# A nanobody against sulfurtransferase TusA

Target, sulfurtransferase TusA: MKKIFEKKRNILDLRGLYCPDVVSSLRKTMRNIKNGDIILVISDDISIKQDIQYFCNFMGHNILDYHDKYIPFRYLLKRGSSTIT

Starting nanobody binder, numbered sequentially along its chain: QVQLVESGGGLVQAGGSLRLSCAASGFTISTYSMYWYRQAPGKEREWVAAIHPRDDSTRYADSVKGRFTISRDNAKNTVYLQMNSLKPEDTAVYYCNVLIIGSDNYLEDYWGQGTQVTVSA

Predicted structure:
Amino acid sequence: MKKIFEKKRNILDLRGLYCPDVVSSLRKTMRNIKNGDIILVISDDISIKQDIQYFCNFMGHNILDYHDKYIPFRYLLKRGSSTIT
Amino acid sequence: QVQLVESGGGLVQAGGSLRLSCAASGFTISTYSMYWYRQAPGKEREWVAAIHPRDDSTRYADSVKGRFTISRDNAKNTVYLQMNSLKPEDTAVYYCNVLIIGSDNYLEDYWGQGTQVTVSA
Repeated sequence: MKKIFEKKRNILDLRGLYCPDVVSSLRKTMRNIKNGDIILVISDDISIKQDIQYFCNFMGHNILDYHDKYIPFRYLLKRGSSTIT
Repeated sequence: QVQLVESGGGLVQAGGSLRLSCAASGFTISTYSMYWYRQAPGKEREWVAAIHPRDDSTRYADSVKGRFTISRDNAKNTVYLQMNSLKPEDTAVYYCNVLIIGSDNYLEDYWGQGTQVTVSA
């Protein structure tokens, strides 16, 4: 048994959701946090890796870390300052 | 305190069946996704099955689809893995897992101690 404690942060738990609801929820959440804020995204959707990569590249966010070998997939993201219209 | 205790492992011949149990305490299983993993000697731990809280939808690794079934009994706070048509490559220690988001947004990743499944040819 292993317990992992992390400091308080934004968490977006998308388990049970699939595309397009995953991307919609991610976009809404990222709009509502501050530039430089860190968010942990949790999902069981097999396509989330590609979606997060495209989203972060397009919006200028950073993927700081990830665990994507087996579910639940976890992505640690940092909100970027740039805005792409 | 959160605990997960797996049981039901054992020795079985190929083609046989076993039912694993994961008794949970310290949290309510109906509110979280629950997972089974397994680890064979000398290999990385691999995901086997998941069950989700909202619609009890289930997901399986390709290697076990059609043979294994995850389920839960909320009254007993217990998750099950029914393993049918067992193969020697299913030999592994099987682990129950939950990722809990605490009230202060701490992530808590809990694992049981595991139960050995051995499938002989």

All structures and binding changes here are computed predictions, not measurements.

## Binder Tyr35 and the CDR3 loop

The first mutant is p.Tyr35Met. In the binder's CDR1, Tyr35 hydrogen-bonds to target Arg15 and Asp44 and packs against Asp44, Ile71 and Pro72. Provided this swap is present, the binder's predicted hold loosens. No reliable pose emerges, but methionine lacks both ring and hydroxyl, a plausible cause.

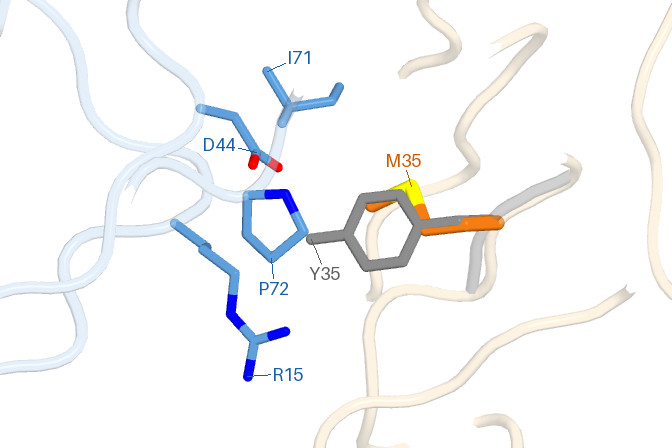
The p.Tyr35Met swap overlaid on the parent pose, with the old side chain gray, the new one orange, and target Arg15, Asp44, Ile71 and Pro72 blue. Each close-up shows one of several predicted models, with close polar atoms joined by dashes; the description keeps to bonds found in a majority of the models.

In CDR3, p.Gly102Asp replaces a residue with no steady target contact. Binding is evaluated as about the same in the prediction. The pose is uncertain, and the parent sequence, meaning the best design so far, stays.

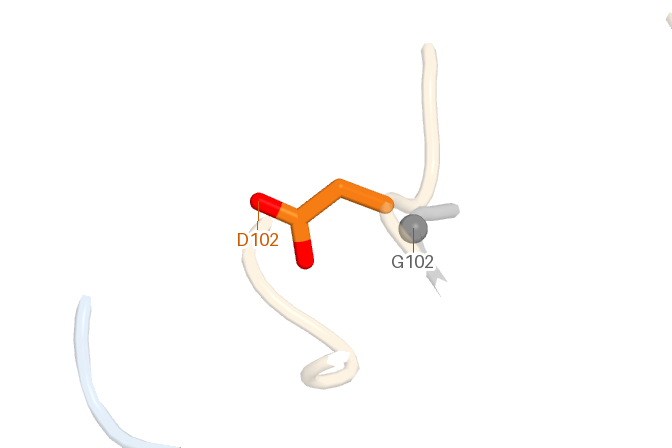
The p.Gly102Asp swap, with no target residue close enough to draw.

The pair p.Tyr35Phe/p.Asn105Pro alters the same tyrosine and CDR3's Asn105, which hydrogen-bonds to the target's Arg9 backbone and packs against Ile11. Carrying both, the binder is predicted to bind less well than the parent. Both remove hydrogen-bonding groups, but neither can be singled out, and the pose is unresolved.

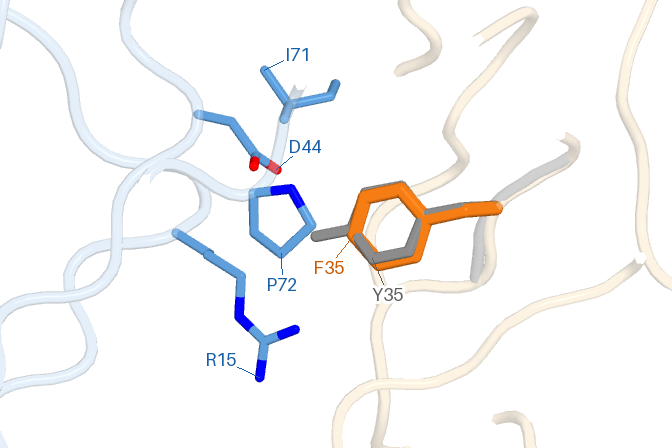
The p.Tyr35Phe swap on the parent pose, beside target Arg15, Asp44, Ile71 and Pro72.

Next, p.Asp109Glu lengthens a CDR3 side chain that rests on target Ile4. If the binder undergoes this swap, the complex is expected to form about as readily. There is no dependable pose, though keeping the charge may explain the tolerance.

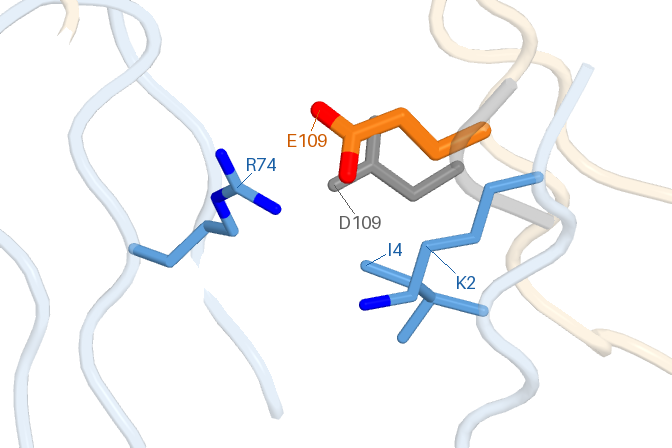
The p.Asp109Glu swap near target Lys2, Ile4 and Arg74.

## Around target Asp44 and the N-terminal stretch

The mutant p.Ser33Arg/p.Asn105Gly changes CDR1's Ser33, which grazes target Arg15 and Asp44, and strips the side chain from Asn105, the neighbor of target Arg9 and Ile11. For this variant, predicted affinity declines. With no trustworthy pose, charge repulsion from target Arg15 and a floppier CDR3 are both just possibilities.

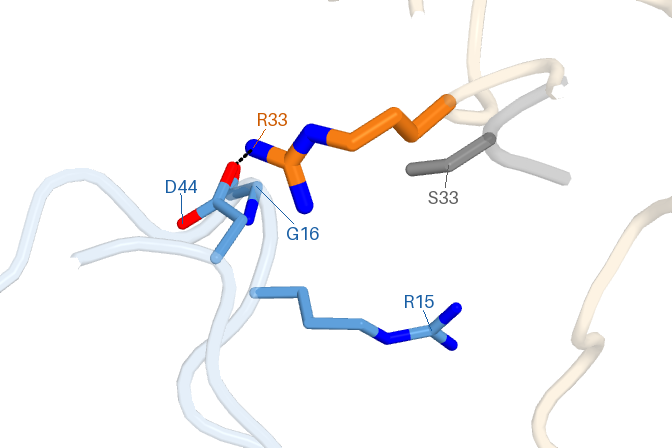
The p.Ser33Arg swap near target Arg15, Gly16 and Asp44.

Now consider p.Arg59Trp in CDR2, where the arginine hydrogen-bonds to the target's Asp44 backbone. The predicted call is reduced binding. The mutant cannot be placed confidently, but a rigid aromatic probably substitutes poorly for a flexible, positive hydrogen-bond donor.

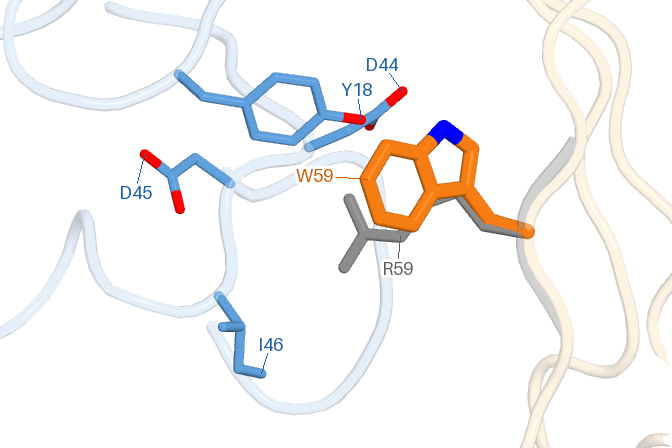
The p.Arg59Trp swap on the parent pose, near target Tyr18, Asp44, Asp45 and Ile46.

Both swaps in p.Ser33Asp/p.Tyr35Ile face target Arg15 and Asp44, which the serine brushes and the tyrosine hydrogen-bonds. With them present, the modelled hold weakens. No clear pose results. Losing the tyrosine could be enough, though the added acid might also repel target Asp44.

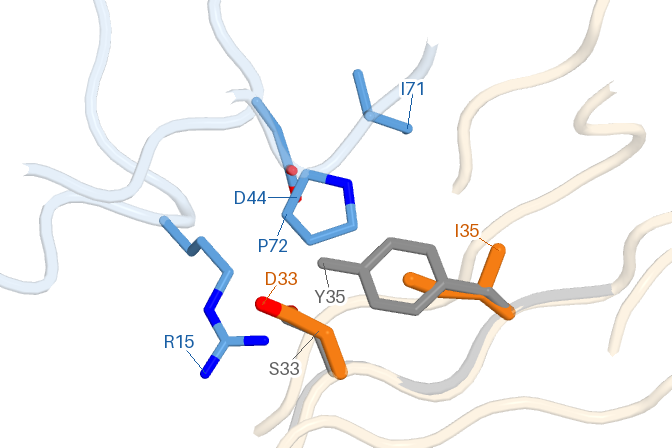
The p.Ser33Asp/p.Tyr35Ile swaps on the parent pose, with target Arg15, Asp44, Ile71 and Pro72.

The swap p.Tyr106Phe removes the hydroxyl from a CDR3 ring lying against target Phe5, Glu6, Lys7 and Lys8. On evaluation, it neither helps nor hurts predicted binding appreciably. The pose is uncertain, but this hydroxyl appears dispensable.

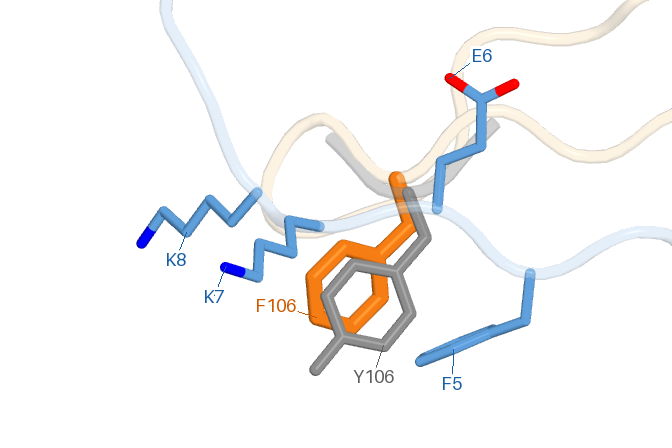
The p.Tyr106Phe swap beside target Phe5, Glu6, Lys7 and Lys8.

On its own, p.Tyr35Phe makes the same chemical change at the ring that hydrogen-bonds to target Arg15 and Asp44. Carrying it, the binder is impaired in predicted binding. Although no firm pose emerges, only the hydroxyl has gone, so those hydrogen bonds probably matter.

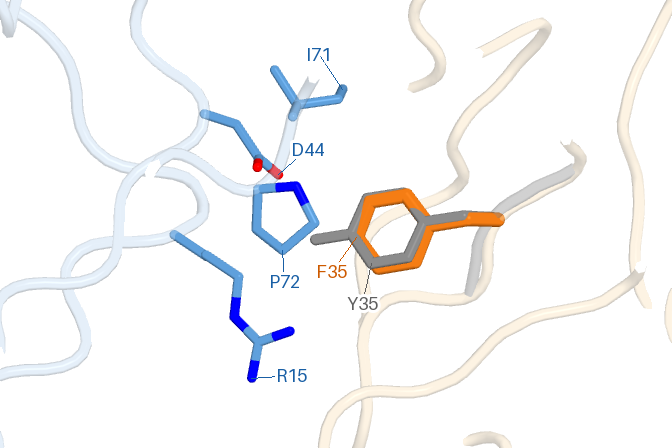
The lone p.Tyr35Phe swap on the parent pose, facing target Arg15, Asp44, Ile71 and Pro72.

In p.Ser33Gln/p.Arg59Phe, the binder exchanges its light touch on target Arg15 and Asp44 and its donor to the Asp44 backbone for different side chains. The complex is then expected to form less readily. The pose is unresolved. The result echoes the earlier aromatic at binder position 59, but glutamine may contribute.

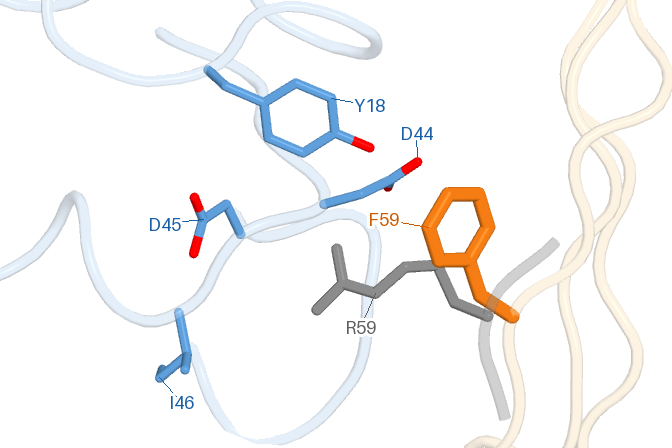
The p.Arg59Phe swap near target Tyr18, Asp44, Asp45 and Ile46.

Taken alone, p.Tyr35Ile puts a branched hydrocarbon where the tyrosine spans target Arg15, Asp44, Ile71 and Pro72. Computed affinity declines for this variant. It has no reliable pose, but hydrophobicity alone seems insufficient here.

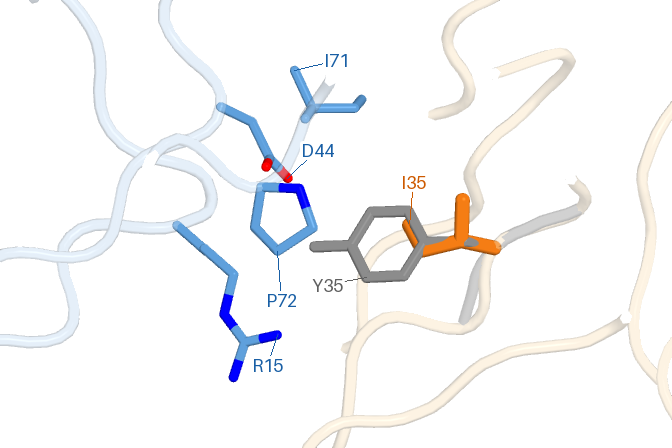
The p.Tyr35Ile swap on the parent pose, with target Arg15, Asp44, Ile71 and Pro72.

## The CDR loops opposite target Arg15 and Arg9

Now take p.Tyr32Asp/p.His52Tyr. CDR1's Tyr32 only skims target Arg15, while CDR2's His52 packs against and hydrogen-bonds to target Asp44. The predicted call is enhanced binding, and this becomes the parent sequence.

Binder Tyr52 keeps both interactions with target Asp44 and also packs against Arg15 and Gly16, whereas binder Asp32 makes no steady contact. The pose shifts: binder Arg59 meets target Tyr18, and binder Tyr106 leaves target Lys7. The larger ring's reach is a plausible reason, but the swaps are not tested separately.

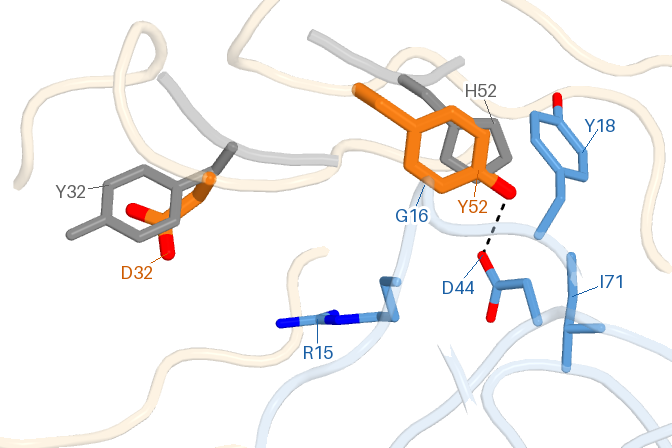
The p.Tyr32Asp/p.His52Tyr swaps with target Arg15, Gly16, Tyr18, Asp44 and Ile71.

On this new parent, p.Gly102Asp again replaces a glycine without a steady partner. With the swap present, the predicted hold is essentially unchanged. The aspartate finds no lasting contact either, and it is not kept.

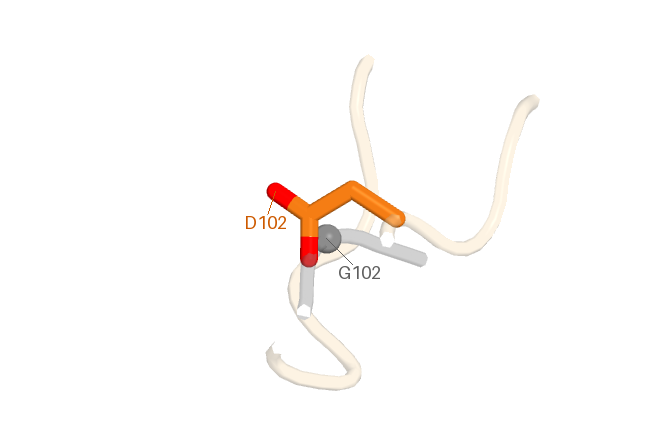
The p.Gly102Asp swap, with no target residue within drawing range.

The mutant p.Asp55Gly/p.Leu107Glu changes CDR2's Asp55, which has no steady contact, and CDR3's Leu107, now packed against target Leu40 and Ile42. Evaluation predicts that the pair helps binding, and both swaps are carried forward.

Binder Glu107 forms a salt bridge with target Arg9, packs against Met1 and hydrogen-bonds to its backbone. Binder Gly55 makes no steady contact. Elsewhere, binder Asp109 pairs with target Arg74, Tyr35 regains its hydrogen bond to target Arg15, and Tyr106 makes a backbone hydrogen bond to target Arg9, while Ile101 loses target Asp13. Matching acids to the target's arginines probably helps, though the glycine's share is unknown.

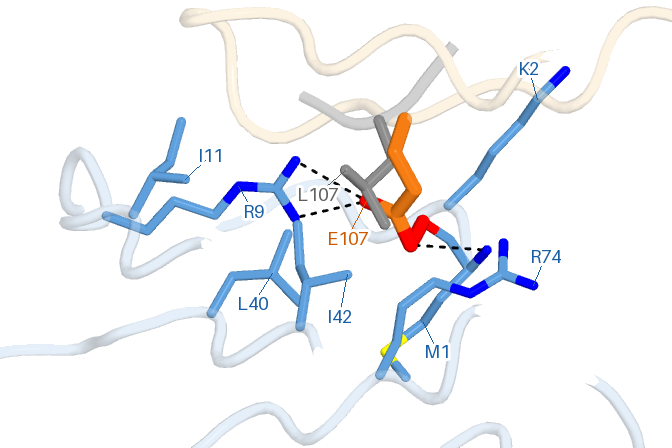
The p.Leu107Glu swap among target Met1, Lys2, Arg9, Ile11, Leu40, Ile42 and Arg74.

In this parent, binder Gly102 lightly touches target Arg9 and Ile11, and p.Gly102Asp is tried again. Carrying it, the binder is greatly improved in predicted binding, and the mutant becomes the parent sequence.

Asp102 itself has no steady contact, so direct interactions do not explain the gain. Binder Asp104 now packs against target Lys8 and bonds backbone to backbone with Arg9, while binder Tyr106 loses its backbone bond to that residue. Binder Tyr37 also packs against target Tyr70. Perhaps replacing flexible glycine favors a loop shape that is useful only alongside the preceding swaps, which would fit its earlier neutral results.

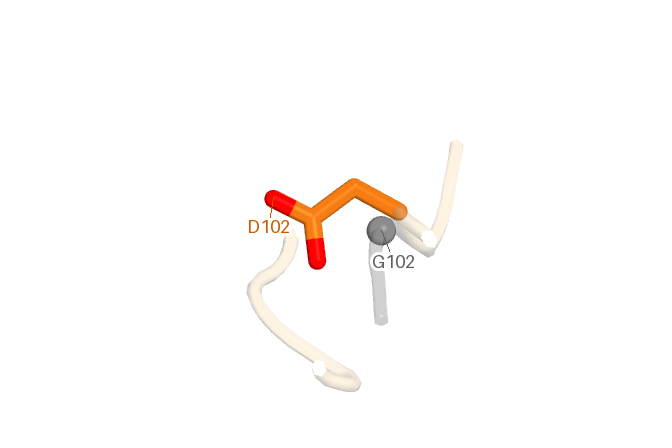
The p.Gly102Asp swap, with no target residue near enough to show.

## The patch around target Pro72

The pair p.Ala50Thr/p.Leu99Phe enlarges CDR2's Ala50, which lacks a steady contact, and CDR3's Leu99, which packs against target Ile42, Pro72 and Arg74. If the binder undergoes both, the complex is predicted to form far less readily.

Binder Phe99 keeps the same partners, and Thr50 grazes target Asp44 and Ile71. However, binder Arg59 loses its bond to the target's Asp44 backbone, and binder Asp104 loses target Lys8 and Arg9. Extra bulk at either position may push the surfaces out of register.

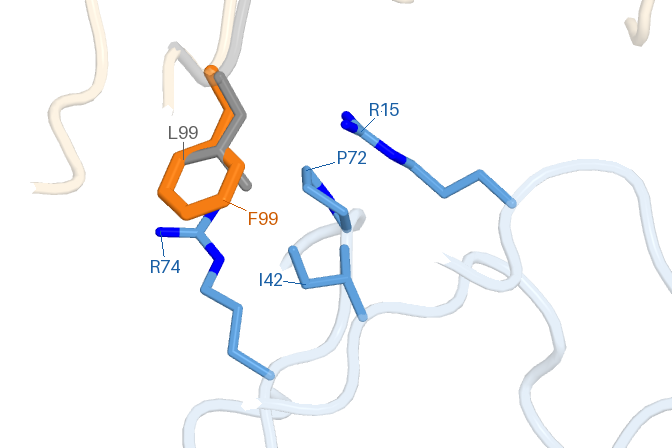
The p.Leu99Phe swap beside target Arg15, Ile42, Pro72 and Arg74.

In p.Tyr35Glu/p.Tyr106Phe, binder Tyr35 starts out bonded to target Arg15 and Asp44 and packed against Ile71 and Pro72, while binder Tyr106 rests on target Arg9. For this variant, predicted affinity falls steeply, and no credible pose emerges. Glutamate is the likelier cause, since it removes the ring and brings negative charge near target Asp44. The phenylalanine was tolerated before, though in a different parent.

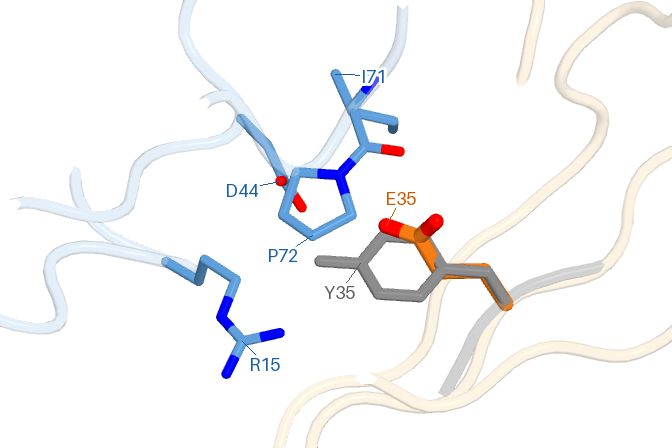
The p.Tyr35Glu swap on the parent pose, with target Arg15, Asp44, Ile71 and Pro72.

## What TusA wants from a binder

The best design carries p.Tyr32Asp/p.His52Tyr/p.Asp55Gly/p.Gly102Asp/p.Leu107Glu. It is predicted to bind far better than the starting nanobody, with a moderately confident interface.

Its sequence: QVQLVESGGGLVQAGGSLRLSCAASGFTISTDSMYWYRQAPGKEREWVAAIYPRGDSTRYADSVKGRFTISRDNAKNTVYLQMNSLKPEDTAVYYCNVLIIDSDNYEEDYWGQGTQVTVSA

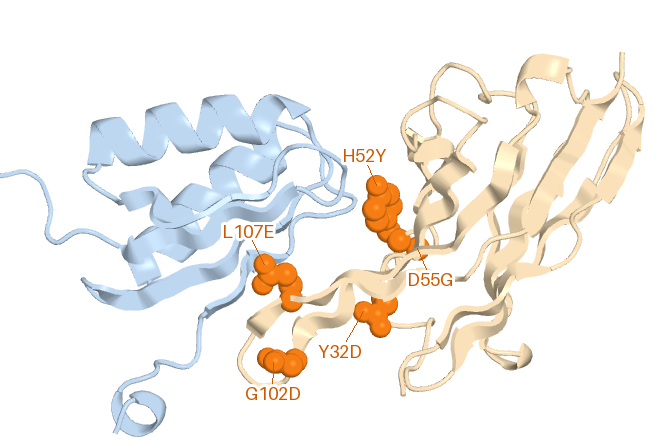
The whole final complex, with the target pale blue, the binder pale orange and the changed side chains as orange spheres.

The predictions favor a ring with a hydroxyl at binder position 35, bonding to target Arg15 and Asp44 while covering Ile71 and Pro72. Every replacement for this tyrosine fares worse. They also favor Tyr52 and Arg59 on the binder around target Asp44, although Tyr52 is never tested alone.

Hydrophobic packing comes from binder Leu99 and Ile101 against target Ile42 and its neighbors, and from framework Tyr37, Trp47 and Trp111 against target Tyr70 or Ile71. In CDR3, the predictions favor acids: Glu107 pairs with target Arg9, Asp109 pairs with target Arg74, and Asp102 seems to act indirectly, only in the right background. Binder Asp104 and Asn105 hold the target's Arg9 backbone.

The modelled results argue against replacing binder Tyr35, putting aromatics at position 59, or enlarging positions 50 and 99 together.